# A minibinder for a DUF3024 domain-containing protein, one mutation at a time

The starting design is a 69-residue minibinder that lays two helices against its target, a DUF3024 domain-containing protein from Actinomycetes.

Target sequence: MPVIPASTKTSLPQRLRARARANWPQLAAVHVRYQGQFAYVTVELTGGQQLPVMRLRYSGSAHRWSLATYRASNNSYEDQYWFSGTTEEALDFVCDVLISPITDWPHPSTEPSTPEGLVRFPR

Starting design: MSRKEKIADSVVKVFGEVVKFYQGEGDSKKEIESIIYRLVNKALPYGAKAGVDLPKMRAELLRQLKAMV

Computed backbone of the complex, before any changes:
């Protein structure tokens, strides 16, 4: 079982924090905890709430990680088997599909009404 | 289970957390369905990178997520 190199443990939080500063202003902080080949990522929202978001699995390269997304409903991690990428790409994914929808998206009531049962385009 | 079914299943579990959040906020079925379409559209570029059949992935995500509402 590969161990995450010390240099990677140093650079990973720096890379995530730089990406958050560049792209994700709703994130006030990014925290990383290491266990074996895993990096567990928690974000702090600007309101102070701390949210576990993902688990990254090291398999030999600091630039190619496996991803599991956090499930708050049952306190578990769900492997995203299709994903293989950088830590920044992983952060972008969870921010796009999990964090921004709960922190930034307006409620649908600001969009034009549509008949019930028919598909509508979200804003 | 096929590759596209595995991808859709895993992504539904992420999007399901968002659906549960909006249900807990008291949003209506219509409002949550609007959010579902937006979520699915956000997933498509990632599916493209993974090489999946996008129309089939989209249809499967919509079916599973709308069933939650």
């Amino acid at each position: 079982m590969p161990v995450i190199p010390a240099s990677t443990k140093t650079s990973l939080p720096q890379r995530l924090r730089a990406r958050a500063r560049a792209n994700w202003p709703q994130l006030a902080a990014v925290h990383v905890r290491y266990q074996g080949q895993f990096a567990y990522v928690t974000v702090e929202l600007t309101g102070g709430q701390q949210l576990p978001v993902m688990r990254l699995r090291y398999s030999g390269s600091a630039h190619r990680w496996s991803l599991a997304t956090y499930r708050a409903s049952n306190n578990s991690y769900e492997d995203q088997y299709w994903f293989s990428g950088t830590t920044e790409e992983a952060l972008d994914f969870v921010c796009d599909v999990l964090i921004s929808p709960i922190t930034d998206w307006p409620h649908p009531s600001t969009e034009p009404s549509t008949p019930e049962g028919l598909v509508r385009f979200p804003r | 289970m096929s590759r596209k079914e595995k991808i859709a299943d895993s992504v539904v579990k992420v999007f399901g957390e968002v659906v549960k959040f909006y249900q807990g906020e008291g949003d209506s079925k219509k409002e949550i369905e609007s959010i579902i379409y937006r979520l699915v559209n956000k997933a498509l570029p990632y599916g493209a990178k993974a090489g999946v059949d996008l129309p089939k992935m989209r249809a499967e995500l919509l079916r599973q997520l709308k069933a939650m509402v």

The binder's first helix runs past target Trp82 and Gln80, along strand residues Glu78 and Arg71, and on to a nonpolar helical surface that includes Val97, Leu98, Pro101 and Ile102. A loop turns near target His107, and the second helix returns past target Trp105 and Asp96 to Trp82.

All structures and binding outcomes described here come from computation rather than measurement. Each mutant is made from, and compared with, the parent sequence, meaning the best design up to that point.

## Arg38→Glu

Arg38→Glu leaves the binder's predicted hold on the target looser than that of the parent sequence. In the binder's second helix, arginine rests against target Trp105 and Pro122, whereas glutamate reaches only Trp105. Either the shorter side chain or the reversed charge could be responsible. Arg38 stays.

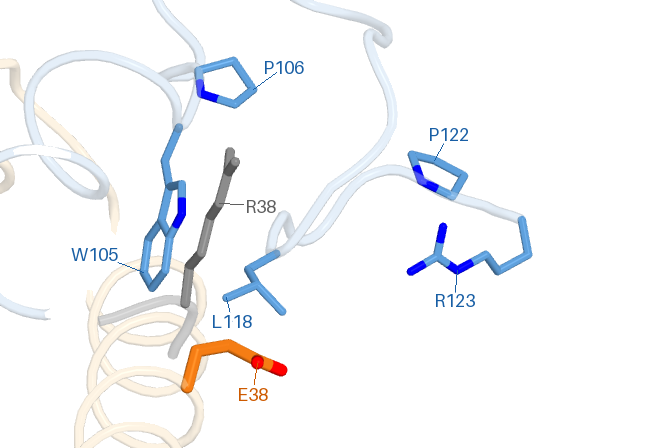
Arg38→Glu is shown with the old side chain in gray, the new one in orange, and target residues, including Trp105 and Pro122, in blue. Throughout, dashed lines are the polar contacts of just the one model drawn; the discussion ignores those that don't recur across predictions.

## Glu17→Asn

According to the prediction, Glu17→Asn makes the binder much worse at holding the target. From the first helix, glutamate forms a salt bridge with target Arg71 and hydrogen bonds with the target's Ser73 side chain and the backbone of Ala72 and Ser73. Asparagine replaces this network with a hydrogen bond to the backbone of target Tyr70, and binder Lys20 also loses its bond to target Ser73. A shorter, neutral amide apparently cannot stand in for the carboxylate, so Glu17 is retained.

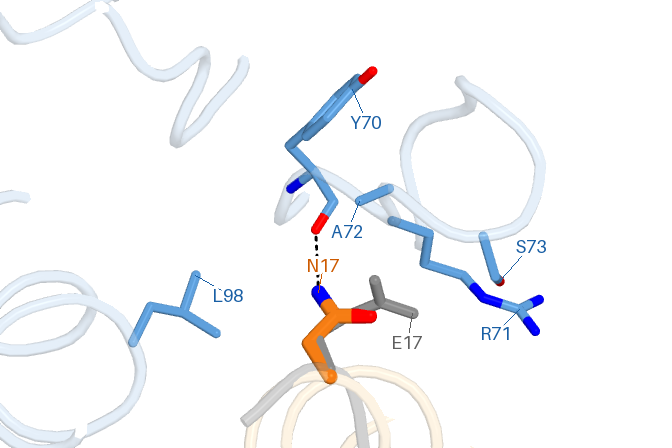
Glu17→Asn is shown beside target Tyr70, Arg71, Ala72 and Ser73.

## Lys13→Trp

Judged against the parent sequence, Lys13→Trp confers greatly diminished predicted binding. This first-helix lysine lies against target Arg71 and Glu78, forming a salt bridge with the latter. Tryptophan touches both but has no charge. Losing the salt bridge seems to outweigh any relief of repulsion from target Arg71, and the mutation is dropped.

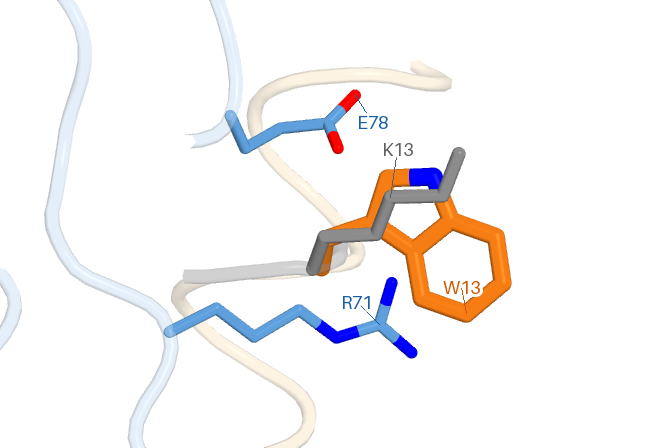
Lys13→Trp is shown with target Arg71 and Glu78.

## Arg38→Ile

Arg38→Ile leaves the modelled hold far looser than in the parent sequence. Like glutamate, isoleucine keeps the contact with target Trp105 and loses the one with Pro122. Since an acidic and a nonpolar replacement both fall short, arginine's reach or positive charge probably matters, although the contacts do not explain why isoleucine costs more. Arg38 again stays.

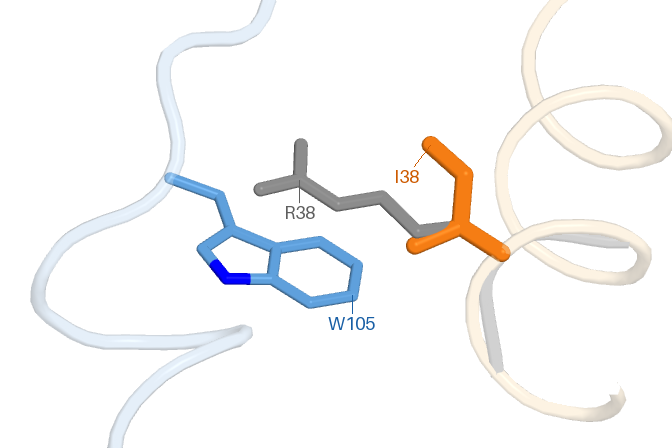
Arg38→Ile is shown beside target Trp105, with the old binder superimposed on the new pose.

## Phe15→Ile

The prediction is that Phe15→Ile makes the binder much better at holding the target. Phenylalanine in the first helix leans on target Val97, which isoleucine only grazes. New contacts appear elsewhere: binder Lys6 meets target Tyr81, binder Val14 meets target Phe93, and binder Asp27 meets target Pro108. The smaller side chain may let the whole binder settle more favorably. This mutant becomes the parent sequence.

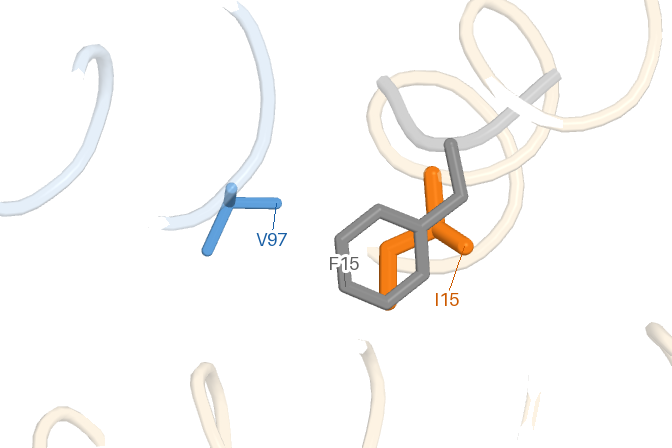
Phe15→Ile is shown next to target Val97.

## Asp27→Ala

Compared with the new parent sequence, Asp27→Ala confers no appreciable change in predicted binding. In the binder's loop, both side chains lie against target Pro108. Binder Glu25 gains a hydrogen bond to target His107 and a contact with Pro108, while binder Ile35 parts from target Trp105. These shifts may offset one another, and the mutation is not adopted.

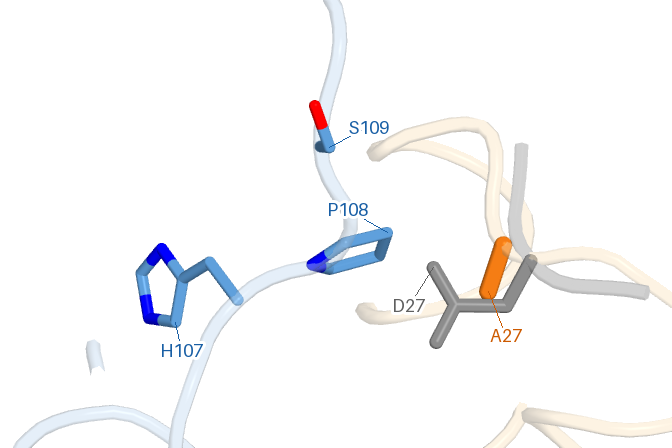
Asp27→Ala is shown with target His107, Pro108 and Ser109.

## Asp27→Ser

Asp27→Ser leaves the computed hold about as it was. Serine only brushes target Pro108, and binder Glu25 and Glu31 lose their contacts with target His107 and Pro108, respectively. The contacts around this loop therefore appear to contribute little. The parent sequence is unchanged.

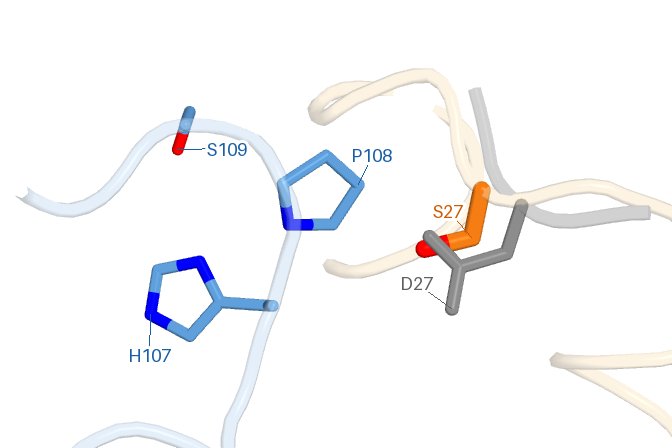
Asp27→Ser is shown near target His107, Pro108 and Ser109.

## Ser10→Ile

As modelled, Ser10→Ile makes the binder far worse at holding the target. In the parent sequence, this first-helix serine nestles against target Gln80 and Tyr81, with a backbone hydrogen bond to Gln80. The mutant cannot be placed reliably, so its contacts are unknown. One plausible reading is that a bulky, branched side chain does not fit where the chains approach so closely. Ser10 is kept.

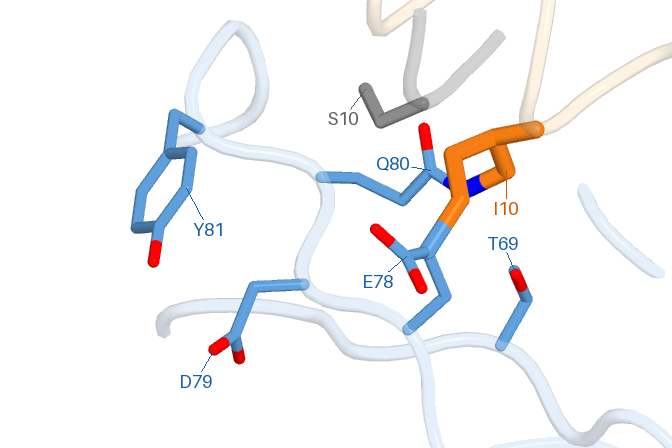
Ser10→Ile is shown with target Thr69, Glu78, Asp79, Gln80 and Tyr81.

## Phe21→Gly

Relative to the parent sequence, Phe21→Gly confers essentially no change in expected binding. The ring, late in the first helix, rests on target Ile102, while glycine makes only a glancing contact with target His107. A few other contacts lapse, including the hydrogen bond from binder Lys20 to target Ser73. Even a large interface side chain can apparently be dispensable, but with no gain the mutation is set aside.

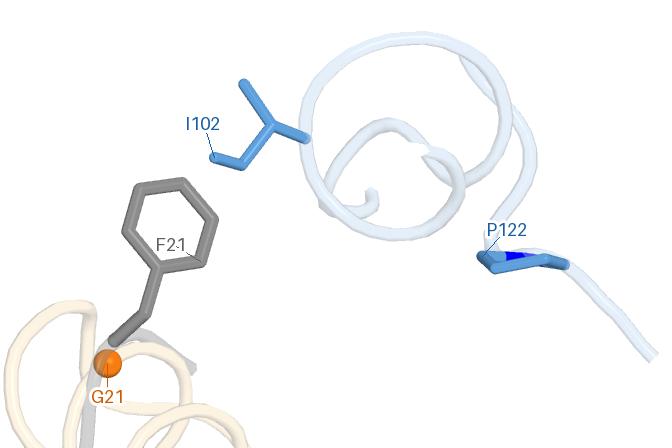
Phe21→Gly is shown with target Ile102 and Pro122.

## Gly47→Ile

Gly47→Ile leaves the predicted hold tighter than that of the parent sequence. With either residue, this second-helix position scarcely reaches target Trp82, and binder Lys6 and Asp27 lose contact with target Tyr81 and Pro108, respectively. The contacts do not explain the gain. Replacing flexible glycine may steady the helix or fill space within the binder. The mutation joins Ile15 in the parent sequence.

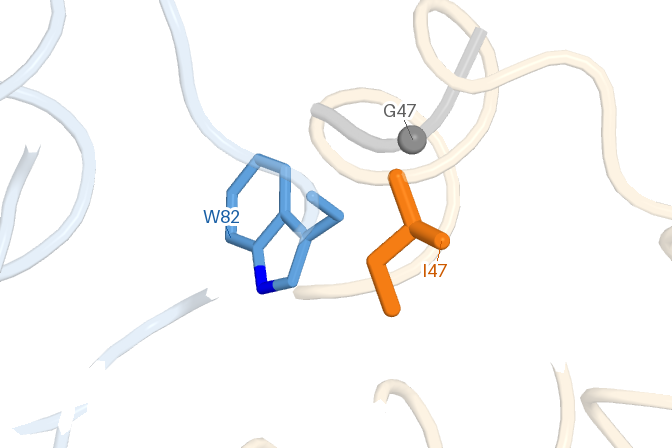
Gly47→Ile is shown near target Trp82.

## Asp27→Ala alongside Ile47

According to the prediction, Asp27→Ala makes this parent sequence no better or worse at holding the target. Here the loop aspartate forms hydrogen bonds with target His107 and Ser109. Alanine trades them for contact with target Pro108, while binder Glu25 takes up a bond to target His107, perhaps in compensation. Asp27 remains.

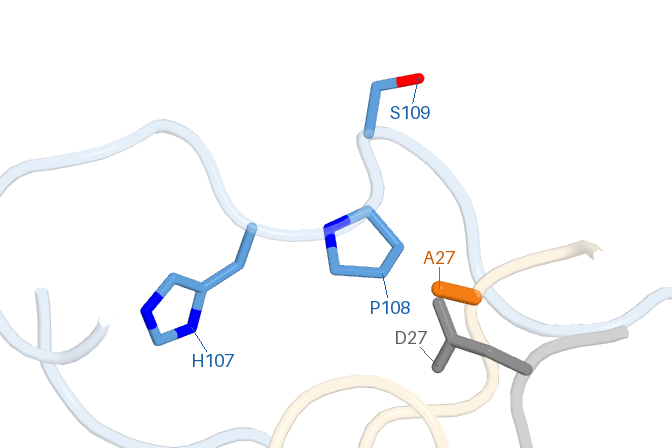
Asp27→Ala is shown beside target His107, Pro108 and Ser109.

## Lys4→Asp

Judged against the parent sequence, Lys4→Asp confers no real change in computed binding. Neither residue, near the start of the first helix, makes lasting contact with the target, which probably explains why a charge reversal is tolerated. The mutation is not carried forward.

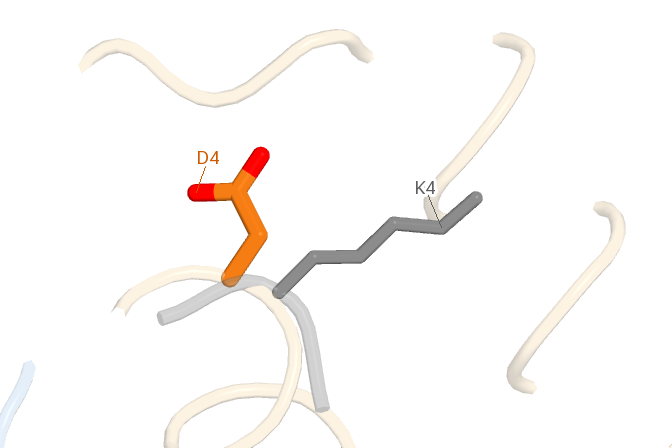
Lys4→Asp is shown with no target residue close enough to draw.

## Tyr22→Ser

Tyr22→Ser leaves the modelled hold much as it was. This first-helix tyrosine forms a hydrogen bond with the backbone of target Pro101 and touches target His107. Serine instead meets target Trp105, which binder Leu39 no longer touches. The interface seems able to rearrange around the missing ring at little cost. The parent sequence keeps Tyr22.

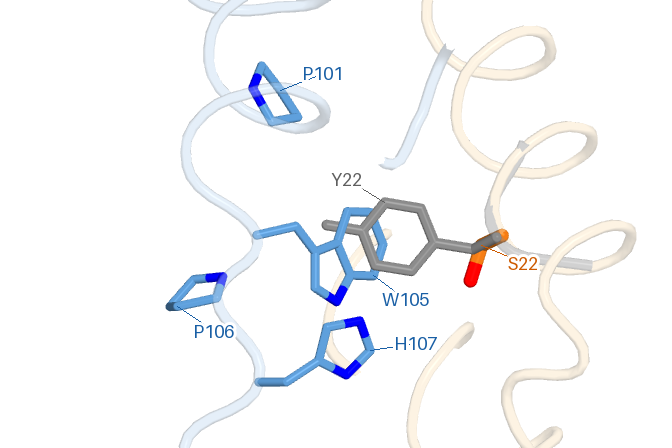
Tyr22→Ser is shown with target Pro101, Trp105, Pro106 and His107.

## Val18→Tyr

Val18→Tyr is predicted to make the binder worse at holding the target. Valine in the first helix fits against target Leu98 and Pro101. Tyrosine contacts target Leu98 and Ile102 and adds a hydrogen bond to the Leu98 backbone. Along the same helix, however, binder Val11 and Val14 lose target Trp82 and Phe93, respectively. The large ring may displace the helix, costing more than its new contacts return. Val18 is retained.

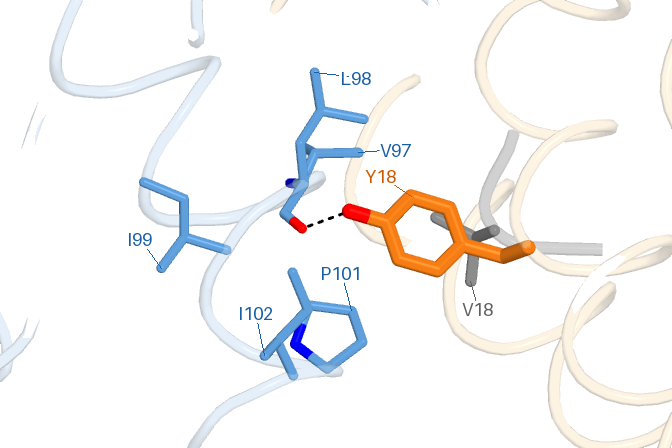
Val18→Tyr is shown among target Val97, Leu98, Pro101 and Ile102.

## Lys42→Tyr

Set against the parent sequence, Lys42→Tyr confers sharply diminished predicted binding. This second-helix lysine forms a salt bridge with target Asp96 and lies along target Trp105, a pairing that suits a flexible hydrocarbon chain with a charged tip. No dependable bound arrangement emerges for the mutant, so lost charge and added bulk are only likely causes. The mutation is discarded.

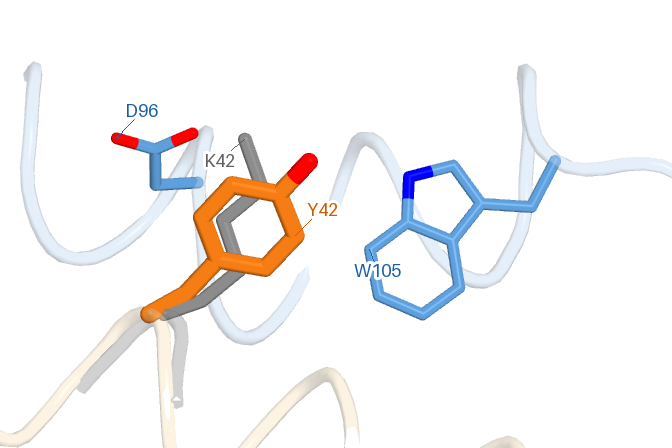
Lys42→Tyr is shown with target Asp96 and Trp105, the mutant overlaid on the earlier design's pose.

## Lys42→Trp

Lys42→Trp leaves the expected hold far looser than in the parent sequence. Again the mutant's position on the target is uncertain. Neither aromatic residue can reproduce the salt bridge to target Asp96, which supports the inference that this site needs a slender, positive side chain. Lys42 stays.

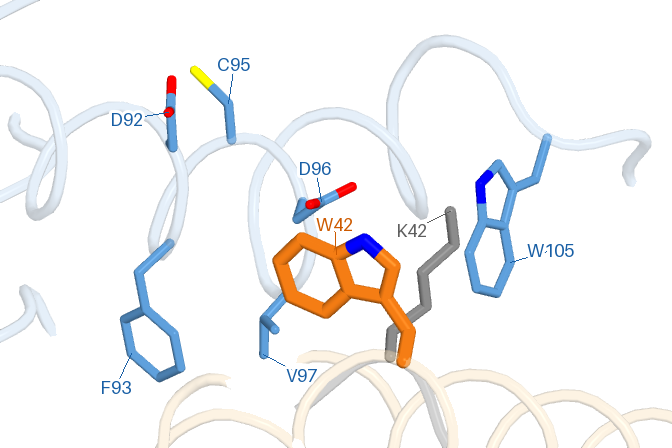
Lys42→Trp is shown near target Phe93, Asp96, Val97 and Trp105, the mutant overlaid on the earlier design's pose.

## Val11→Ile

In the prediction, Val11→Ile makes the binder neither better nor worse at holding the target. Isoleucine preserves this first-helix position's contact with target Trp82 and also reaches target Phe93, while binder Val14 gains target Val97. There appears to be room for the extra carbon but little reward for it, and Val11 is kept.

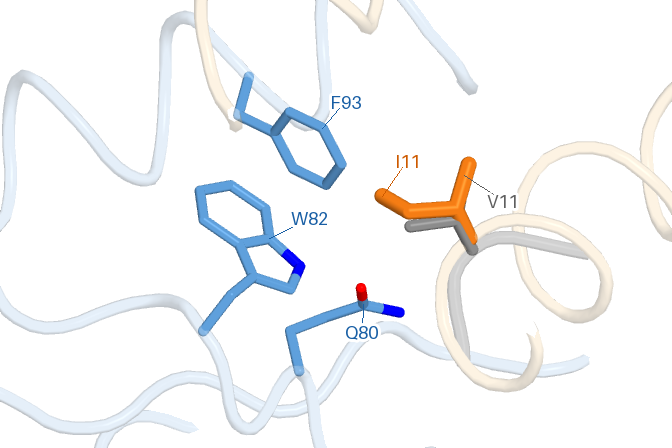
Val11→Ile is shown with target Gln80, Trp82 and Phe93.

## The design with Phe15→Ile and Gly47→Ile

The best design in the series carries Phe15→Ile and Gly47→Ile. It is predicted to bind far better than the starting design, and its interface is modelled with confidence.

Final sequence: MSRKEKIADSVVKVIGEVVKFYQGEGDSKKEIESIIYRLVNKALPYIAKAGVDLPKMRAELLRQLKAMV

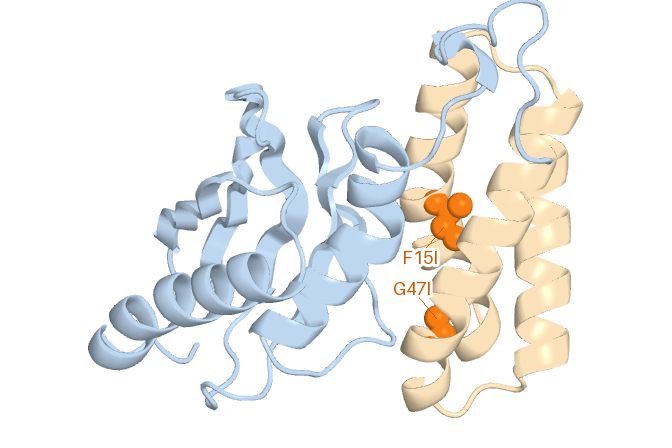
The final complex is shown with the target in pale blue, the binder in pale orange, and binder Ile15 and Ile47 as orange spheres.

## What this target wants from a binder

The predictions favor charged side chains matched to specific partners: binder Glu17 with target Arg71 and the adjoining loop, binder Lys13 with target Glu78, and binder Lys42 with target Asp96 and Trp105. They also favor a long, positive arginine at binder position 38, beside target Trp105.

Elsewhere, they favor modest size in the binder's first helix: serine at position 10 against target Gln80, isoleucine at 15 against target Val97, and valine at 18 against target Leu98 and Pro101. Either valine or isoleucine serves at binder position 11, next to target Trp82, and isoleucine is preferred to glycine at binder position 47. Binder positions 4, 21, 22 and 27 tolerate the single replacements tried.

The predictions argue against aromatic rings at binder positions 13, 15, 18 and 42, branched bulk at 10, a short neutral amide at 17, and glutamate or isoleucine at 38.